Mutating a minibinder against a UspA domain-containing protein

Target, a UspA domain-containing protein from Alphaproteobacteria: MAPPETKLILCPINLRHAELDYSEYEEAVAMAKRRGARLILMTVSPEFERNLNIRDVDGYWKEEMAKFLKSHPAEGVELETVVRKGSTHREIVRLAKERKVDVIVMKSANPKVQDYLLGTTASHVVAYAPCSVYVVRSYPHT

Starting minibinder, 67 residues: MRRYRVRILVPPKDRKKKIVEVSFELRDLKTGELPFAFDVEIPRKDAVKFLEYVSKKVEKFLRKEEQ

Predicted complex (target, then binder):
Amino acid sequence: MAPPETKLILCPINLRHAELDYSEYEEAVAMAKRRGARLILMTVSPEFERNLNIRDVDGYWKEEMAKFLKSHPAEGVELETVVRKGSTHREIVRLAKERKVDVIVMKSANPKVQDYLLGTTASHVVAYAPCSVYVVRSYPHT
Amino acid sequence: MRRYRVRILVPPKDRKKKIVEVSFELRDLKTGELPFAFDVEIPRKDAVKFLEYVSKKVEKFLRKEEQ
Repeated sequence: MAPPETKLILCPINLRHAELDYSEYEEAVAMAKRRGARLILMTVSPEFERNLNIRDVDGYWKEEMAKFLKSHPAEGVELETVVRKGSTHREIVRLAKERKVDVIVMKSANPKVQDYLLGTTASHVVAYAPCSVYVVRSYPHT
Repeated sequence: MRRYRVRILVPPKDRKKKIVEVSFELRDLKTGELPFAFDVEIPRKDAVKFLEYVSKKVEKFLRKEEQ
């Protein structure tokens, strides 16, 4: 059940893996439609760029965001995209405070048999977020 | 393809109350059923620990579905 006063939703997304599992995006779009809320789709580029030999890191992630949205349009939803650089959980919480976000919709970590339901990022966001946190995790078909 | 989806809602801190209602559901996307769905009133500071506890129940359920 979404909170009744939802006007602005923040959905962090990991674009490196989004085509494999974009469950949190699906949930965020559905919530935005049900509530007539605006949606911020956010990605955070890590401060360490060791895996990206790219001249323009911000431009790269903006293009990857655009590609994702072209393949997965959010029809009927007022959507803004944001690219931030830094610690993922800190930038999520910071943006939620700055924009007075009502709900963060996010994915937990990928599961293993012995893994916890919440990964490190989700745990920190749940602990420190100034708003409701809606955590989504999907499991493969067996 | 995804079969099961967990949805968890953790409300924000309340200035007057330290207890929040955390909502949890596990949905079978194939059948539309909810094998687990509950609300629990707990101190917000305990939300992460509680969800770690719930993860064991989810893993146990998923293991039974594989057998």

The binder's first strand pairs, backbone to backbone, with the target strand running from Ser132 to Tyr139. Binder arginines reach Glu26 and Glu27 on a neighboring target helix, while the binder's own helix lies across target Leu117, Leu118, Val126 and Tyr139. Every structure and binding effect here is a computer prediction, not a measurement. Each round mutates the best design so far, called the reference, and is compared with it.

Round 1. R44Q replaces a binder helix arginine that hydrogen-bonds to the backbone of target Val126. Predicted affinity decreases sharply, and the calculation finds no reliable bound arrangement. Glutamine, shorter and uncharged, probably cannot hold this part of the helix against the target. Arg44 stays.

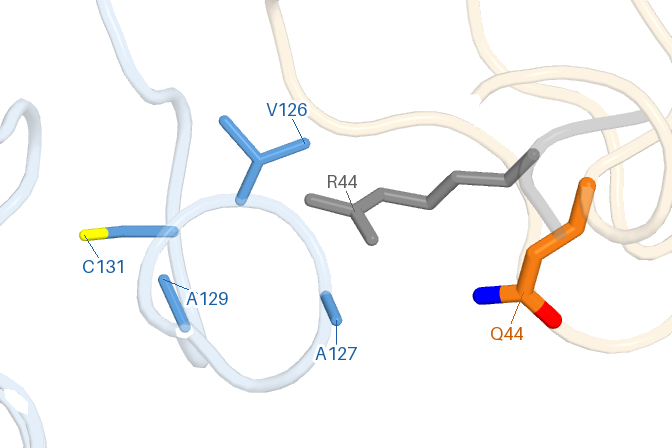
R44Q near target Val126, Ala127 and Ala129, with the old side chain in gray, the new one in orange and target residues in blue. Each close-up shows one of several predicted models, with close polar atoms joined by dashes; only those that persist from model to model count as bonds in the text.

Round 2. E66D shortens an acidic residue at the end of the binder helix, where it rests against target Thr142. Predicted affinity is essentially unchanged. Asp66 keeps that contact and adds a hydrogen bond to the threonine, perhaps too peripheral to matter. The reference stands.

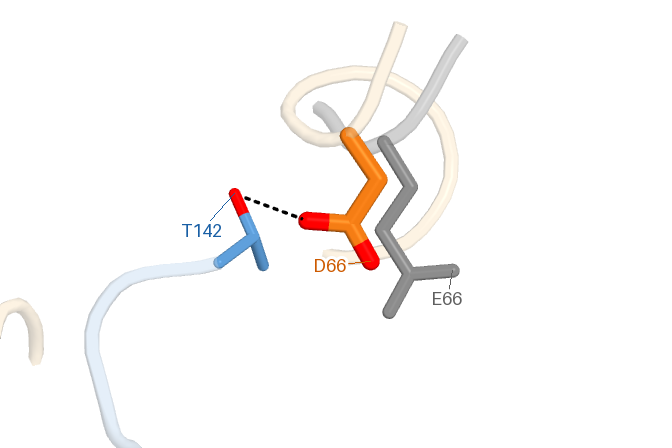
E66D beside target Thr142.

Round 3. I8W enlarges a binder strand residue whose backbone pairs with target Val135. The mutation is strongly disfavored by the calculation. No dependable complex emerges, which suggests that an indole is too bulky to fit beside the paired strands. Ile8 is kept.

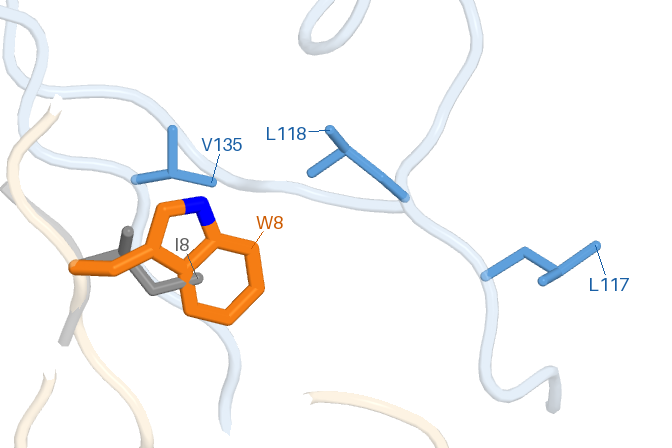
I8W with target Leu117, Leu118 and Val135.

Round 4. S55L changes a binder helix serine that touches target Leu117. Predicted affinity increases, and this design becomes the reference. Leu55 lies against target Leu118; a larger nonpolar side chain likely covers this greasy loop better than a small hydroxyl group can.

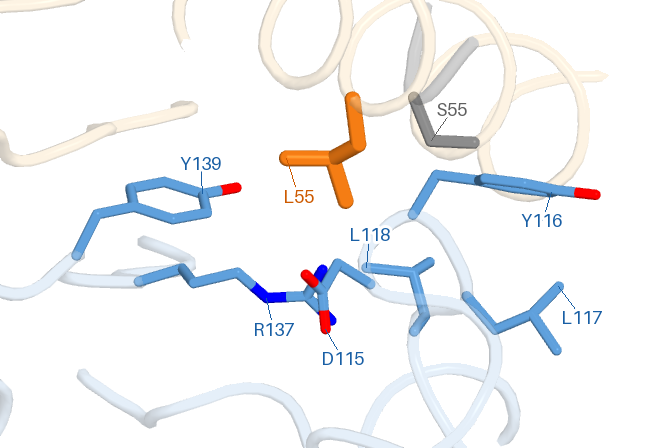
S55L among target Tyr116, Leu117, Leu118 and Tyr139.

Round 5. V10Y alters a binder strand valine that contacts target Val126 and pairs with the backbone of target Val133. The result is a large predicted loss, so Val10 stays. Tyr10 retains both interactions, but others disappear, including hydrogen bonds from binder Arg5 to target Ser23 and from binder Lys13 to target Ala127. The bigger ring may nudge the strand out of position.

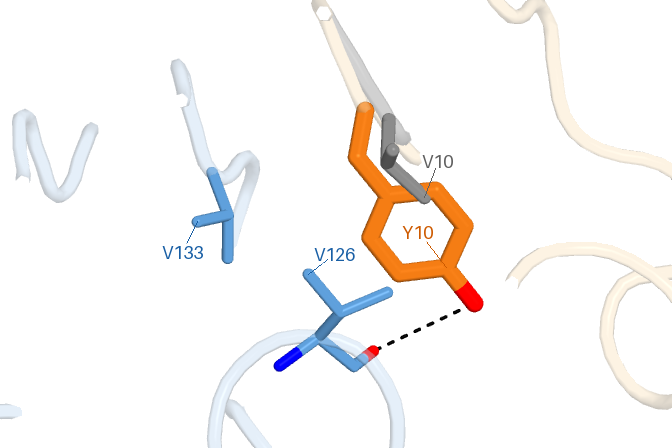
V10Y with target Val126 and Val133.

Round 6. Y4M replaces a binder tyrosine that both leans on target Tyr139 and pairs with its backbone. The mutation is expected to hurt and is dropped. Met4 only grazes target Arg137 and Tyr139, and binder positions 3 and 4 both lose their backbone pairing, although new contacts form elsewhere. A flexible chain seems to support this end of the strand less well.

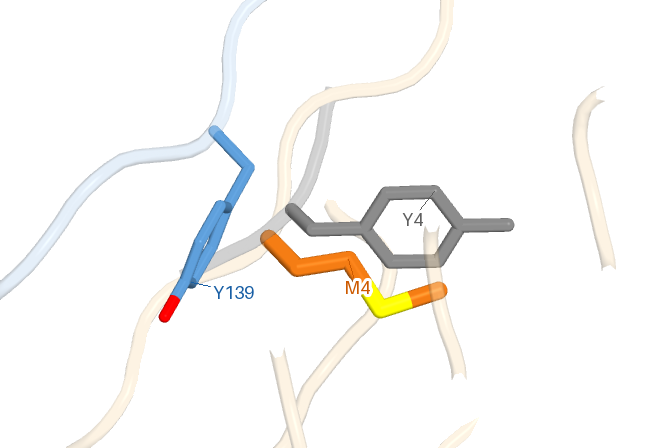
Y4M beside target Tyr139.

Round 7. Y4H puts histidine in place of the same binder tyrosine, the partner of target Tyr139. This is predicted to be very damaging, and the reference is retained. His4 still touches that partner but loses the backbone hydrogen bond, and binder Arg5 lets go of target Ser23. A smaller, more polar ring apparently cannot maintain the pairing.

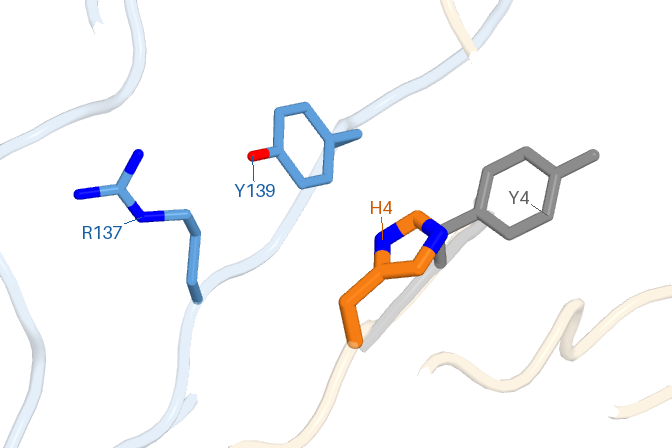
Y4H with target Arg137 and Tyr139.

Round 8. V6T swaps a methyl for a hydroxyl on the binder residue paired with the backbone of target Arg137. Predicted affinity decreases, so Val6 remains. Thr6 keeps the pairing, adds a hydrogen bond to the same backbone and touches target Tyr139. These contacts do not explain the loss; the cost of partly burying a hydroxyl might.

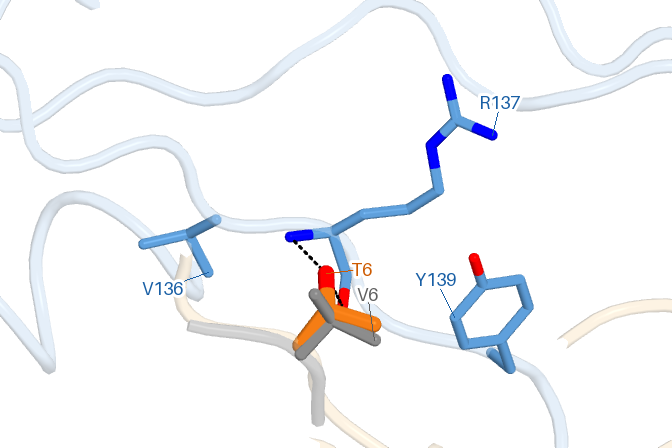
V6T with target Val136, Arg137 and Tyr139.

Round 9. Y4I places a branched aliphatic residue where binder Tyr4 meets the side chain and backbone of target Tyr139. The calculation strongly disfavors it, and it is discarded. Ile4 still contacts the target tyrosine, but backbone pairing is lost at binder positions 3 and 4. Hydrophobic contact alone appears insufficient here.

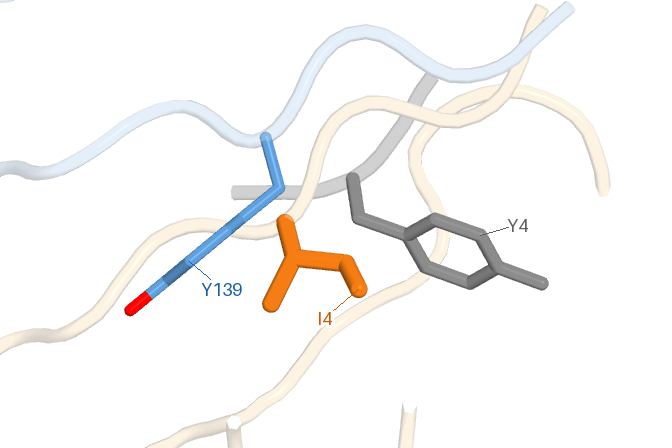
Y4I beside target Tyr139.

Round 10. L51K substitutes lysine for a binder helix leucine that sits against target Leu118. A large predicted loss follows, and the binder can no longer be placed with confidence. The likely cause is a charge forced into a nonpolar patch. Leu51 stays.

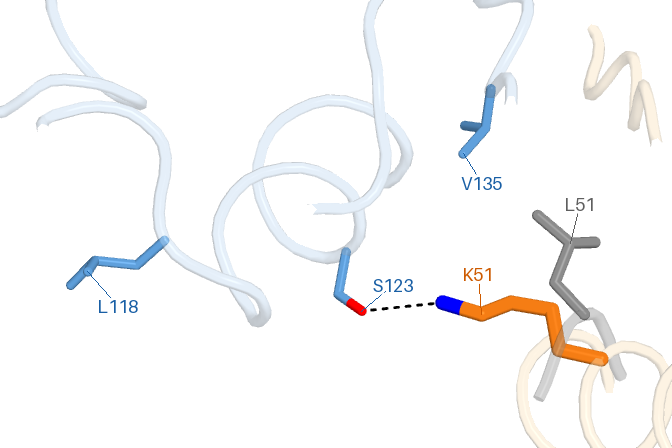
L51K with target Leu118, Ser123 and Val135.

Round 11. E66H changes the binder glutamate touching target Thr142. It is predicted to be tolerated, with no clear gain, and is not adopted. Like aspartate, His66 contacts and hydrogen-bonds to the threonine, suggesting that side-chain identity matters little at this end of the helix.

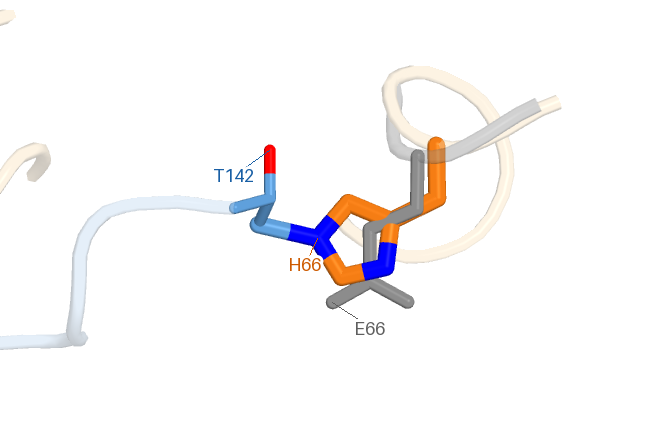
E66H beside target Thr142.

Round 12. P12T replaces a binder proline nestled against target Cys131 and Ser132. Predicted affinity decreases steeply, so Pro12 is kept. Thr12 touches the cysteine and hydrogen-bonds to the serine through its backbone, but binder Met1 and Arg44 lose their hydrogen bonds to target His141 and Val126, respectively. Proline's rigidity may help set the geometry of the wider interface.

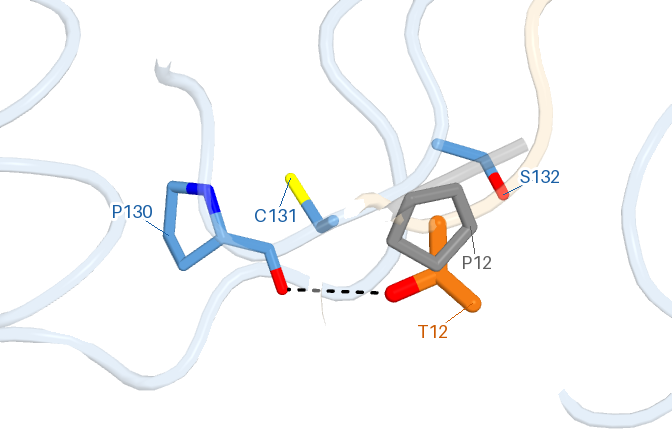
P12T with target Pro130, Cys131 and Ser132.

Round 13. V6R, I8R and K13R enter the binder strand together. The original residues hydrogen-bond to the backbone of target Arg137, Val135 and Ala127, respectively. The set is expected to hurt badly and is rejected. No trustworthy binding geometry is found. Long, charged side chains at two nonpolar positions are a plausible cause, though no single mutation can be blamed.

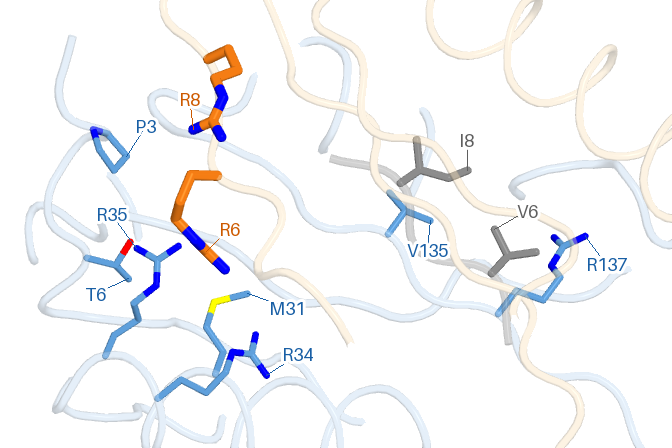
V6R and I8R with target Met31, Arg34, Arg35, Val135 and Arg137.

Round 14. R5K alters a binder arginine that forms salt bridges with target Glu26 and Glu27, hydrogen-bonds to target Ser23 and Ser138, and touches target Val136. The outcome is a predicted loss, and Arg5 stays. Lys5 holds on to only Glu27 and Val136 of the target. Charge is conserved, so the difference probably lies in the guanidinium group's ability to engage several partners at once.

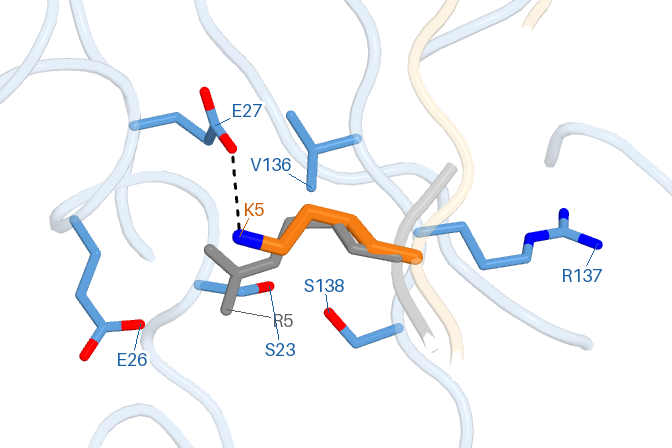
R5K among target Ser23, Glu26, Glu27, Val136 and Ser138.

Round 15. E52N changes a binder helix glutamate that contacts target Leu117 and Leu118 and hydrogen-bonds to the latter's backbone. The mutation is favored by the calculation and joins the reference. Asn52 hydrogen-bonds to the backbones of both leucines and touches target Asp115 and Tyr116, while binder Lys56 gains a salt bridge to that aspartate. A short, neutral amide likely suits this loop better than an acid.

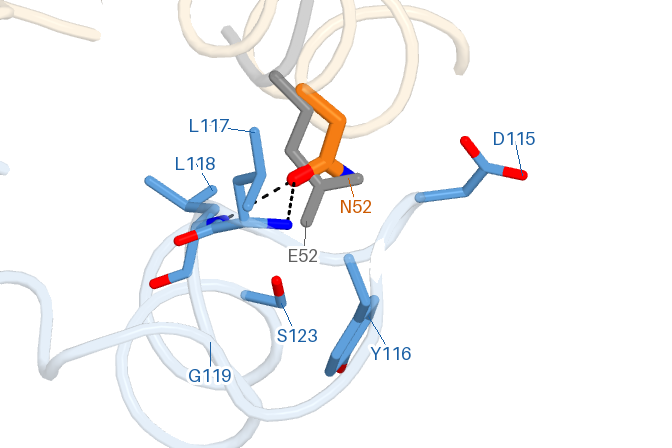
E52N along the target loop from Asp115 to Gly119.

Round 16. Y4F, P11V and L62V are made together. Binder Tyr4 and Leu62 both contact target Tyr139, the former also pairing with its backbone, while binder Pro11 only brushes target Ser132. The combination is predicted to be advantageous and becomes the reference. All three new residues keep their predecessors' contacts. Binder Arg7 gains a hydrogen bond to target Tyr134, and binder Arg44 adds contacts with target Ala127 and Ala129, but binder Arg5 releases target Ser23 and Glu26. The gain cannot be assigned to one mutation, though the hydroxyl at position 4 appears dispensable.

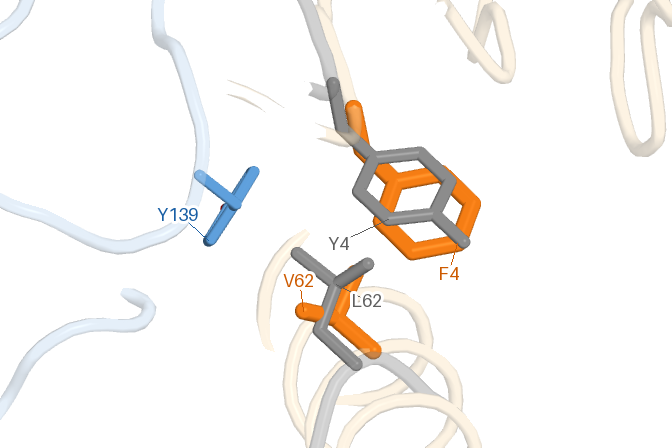
Y4F and L62V around target Tyr139.

Round 17. E59M replaces a binder helix glutamate that forms a salt bridge with target Arg137 and hydrogen-bonds to target Tyr139 and His141. Predicted affinity decreases, and Glu59 is retained. Met59 rests on target Tyr116 and Tyr139, but this packing probably does not repay the lost polar network.

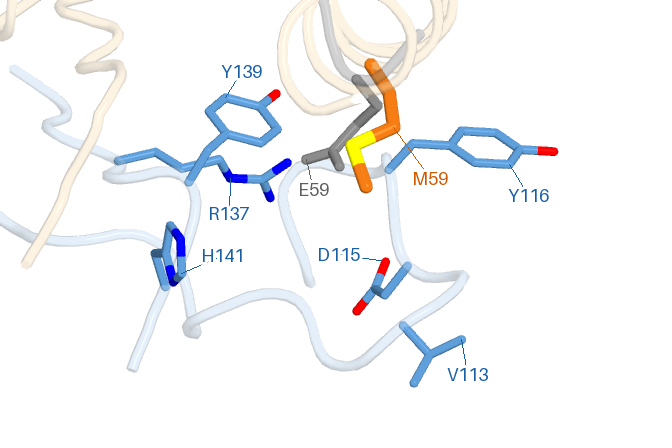
E59M with target Tyr116, Arg137, Tyr139 and His141.

Round 18. R3F changes a binder arginine whose backbone pairs with target Tyr139. Predicted affinity stays about level, and the reference stands. Phe3 trades that pairing for contact with target Pro140, and binder Arg2 loses its hold on target Asp21 and Ser138. The new packing may roughly offset these losses.

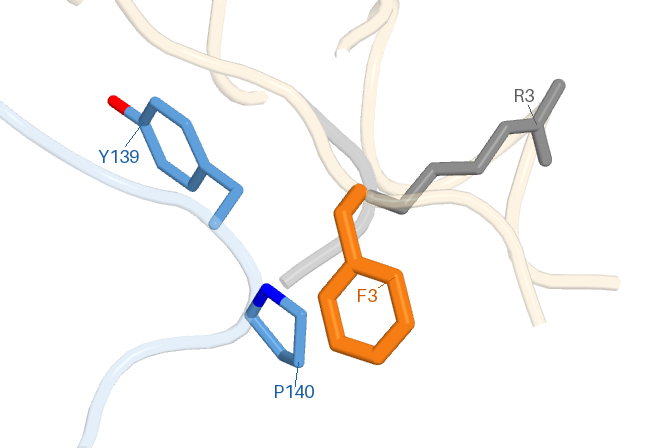
R3F beside target Tyr139 and Pro140.

The best design is the reference from round 16, carrying Y4F, P11V, E52N, S55L and L62V. The calculation favors it strongly over the starting binder and models its interface with confidence.

Final sequence: MRRFRVRILVVPKDRKKKIVEVSFELRDLKTGELPFAFDVEIPRKDAVKFLNYVLKKVEKFVRKEEQ

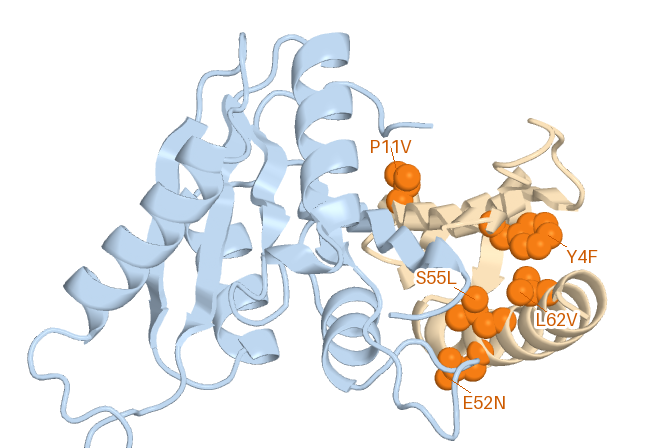
The whole final complex, with the target in pale blue, the binder in pale orange and side chains that differ from the start as orange spheres.

Against this target, the predictions favor a binder strand that stays paired with target Val133 through Tyr139. On that strand they prefer phenylalanine or tyrosine at position 4, compact nonpolar residues at 6, 8 and 10, and proline at 12. Arginine is favored over lysine at binder position 5, where it reaches target Glu27 and Ser138.

On the binder helix, they favor arginine at 44 for the target backbone around Val126, leucines at 51 and 55 against the target's Leu117 and Leu118 patch, and asparagine at 52 for that loop's backbone. Glutamate at 59 serves target Arg137, Tyr139 and His141. Binder positions 3 and 66 tolerate the substitutions tried.

The changes to avoid, by these predictions, are bulky rings at binder positions 8 and 10, polarity or charge at 6 and 51, and removal of the charged groups at 44 and 59. An extra hydrogen bond is no guarantee of a predicted gain, especially when it costs nonpolar character or contacts elsewhere along the interface.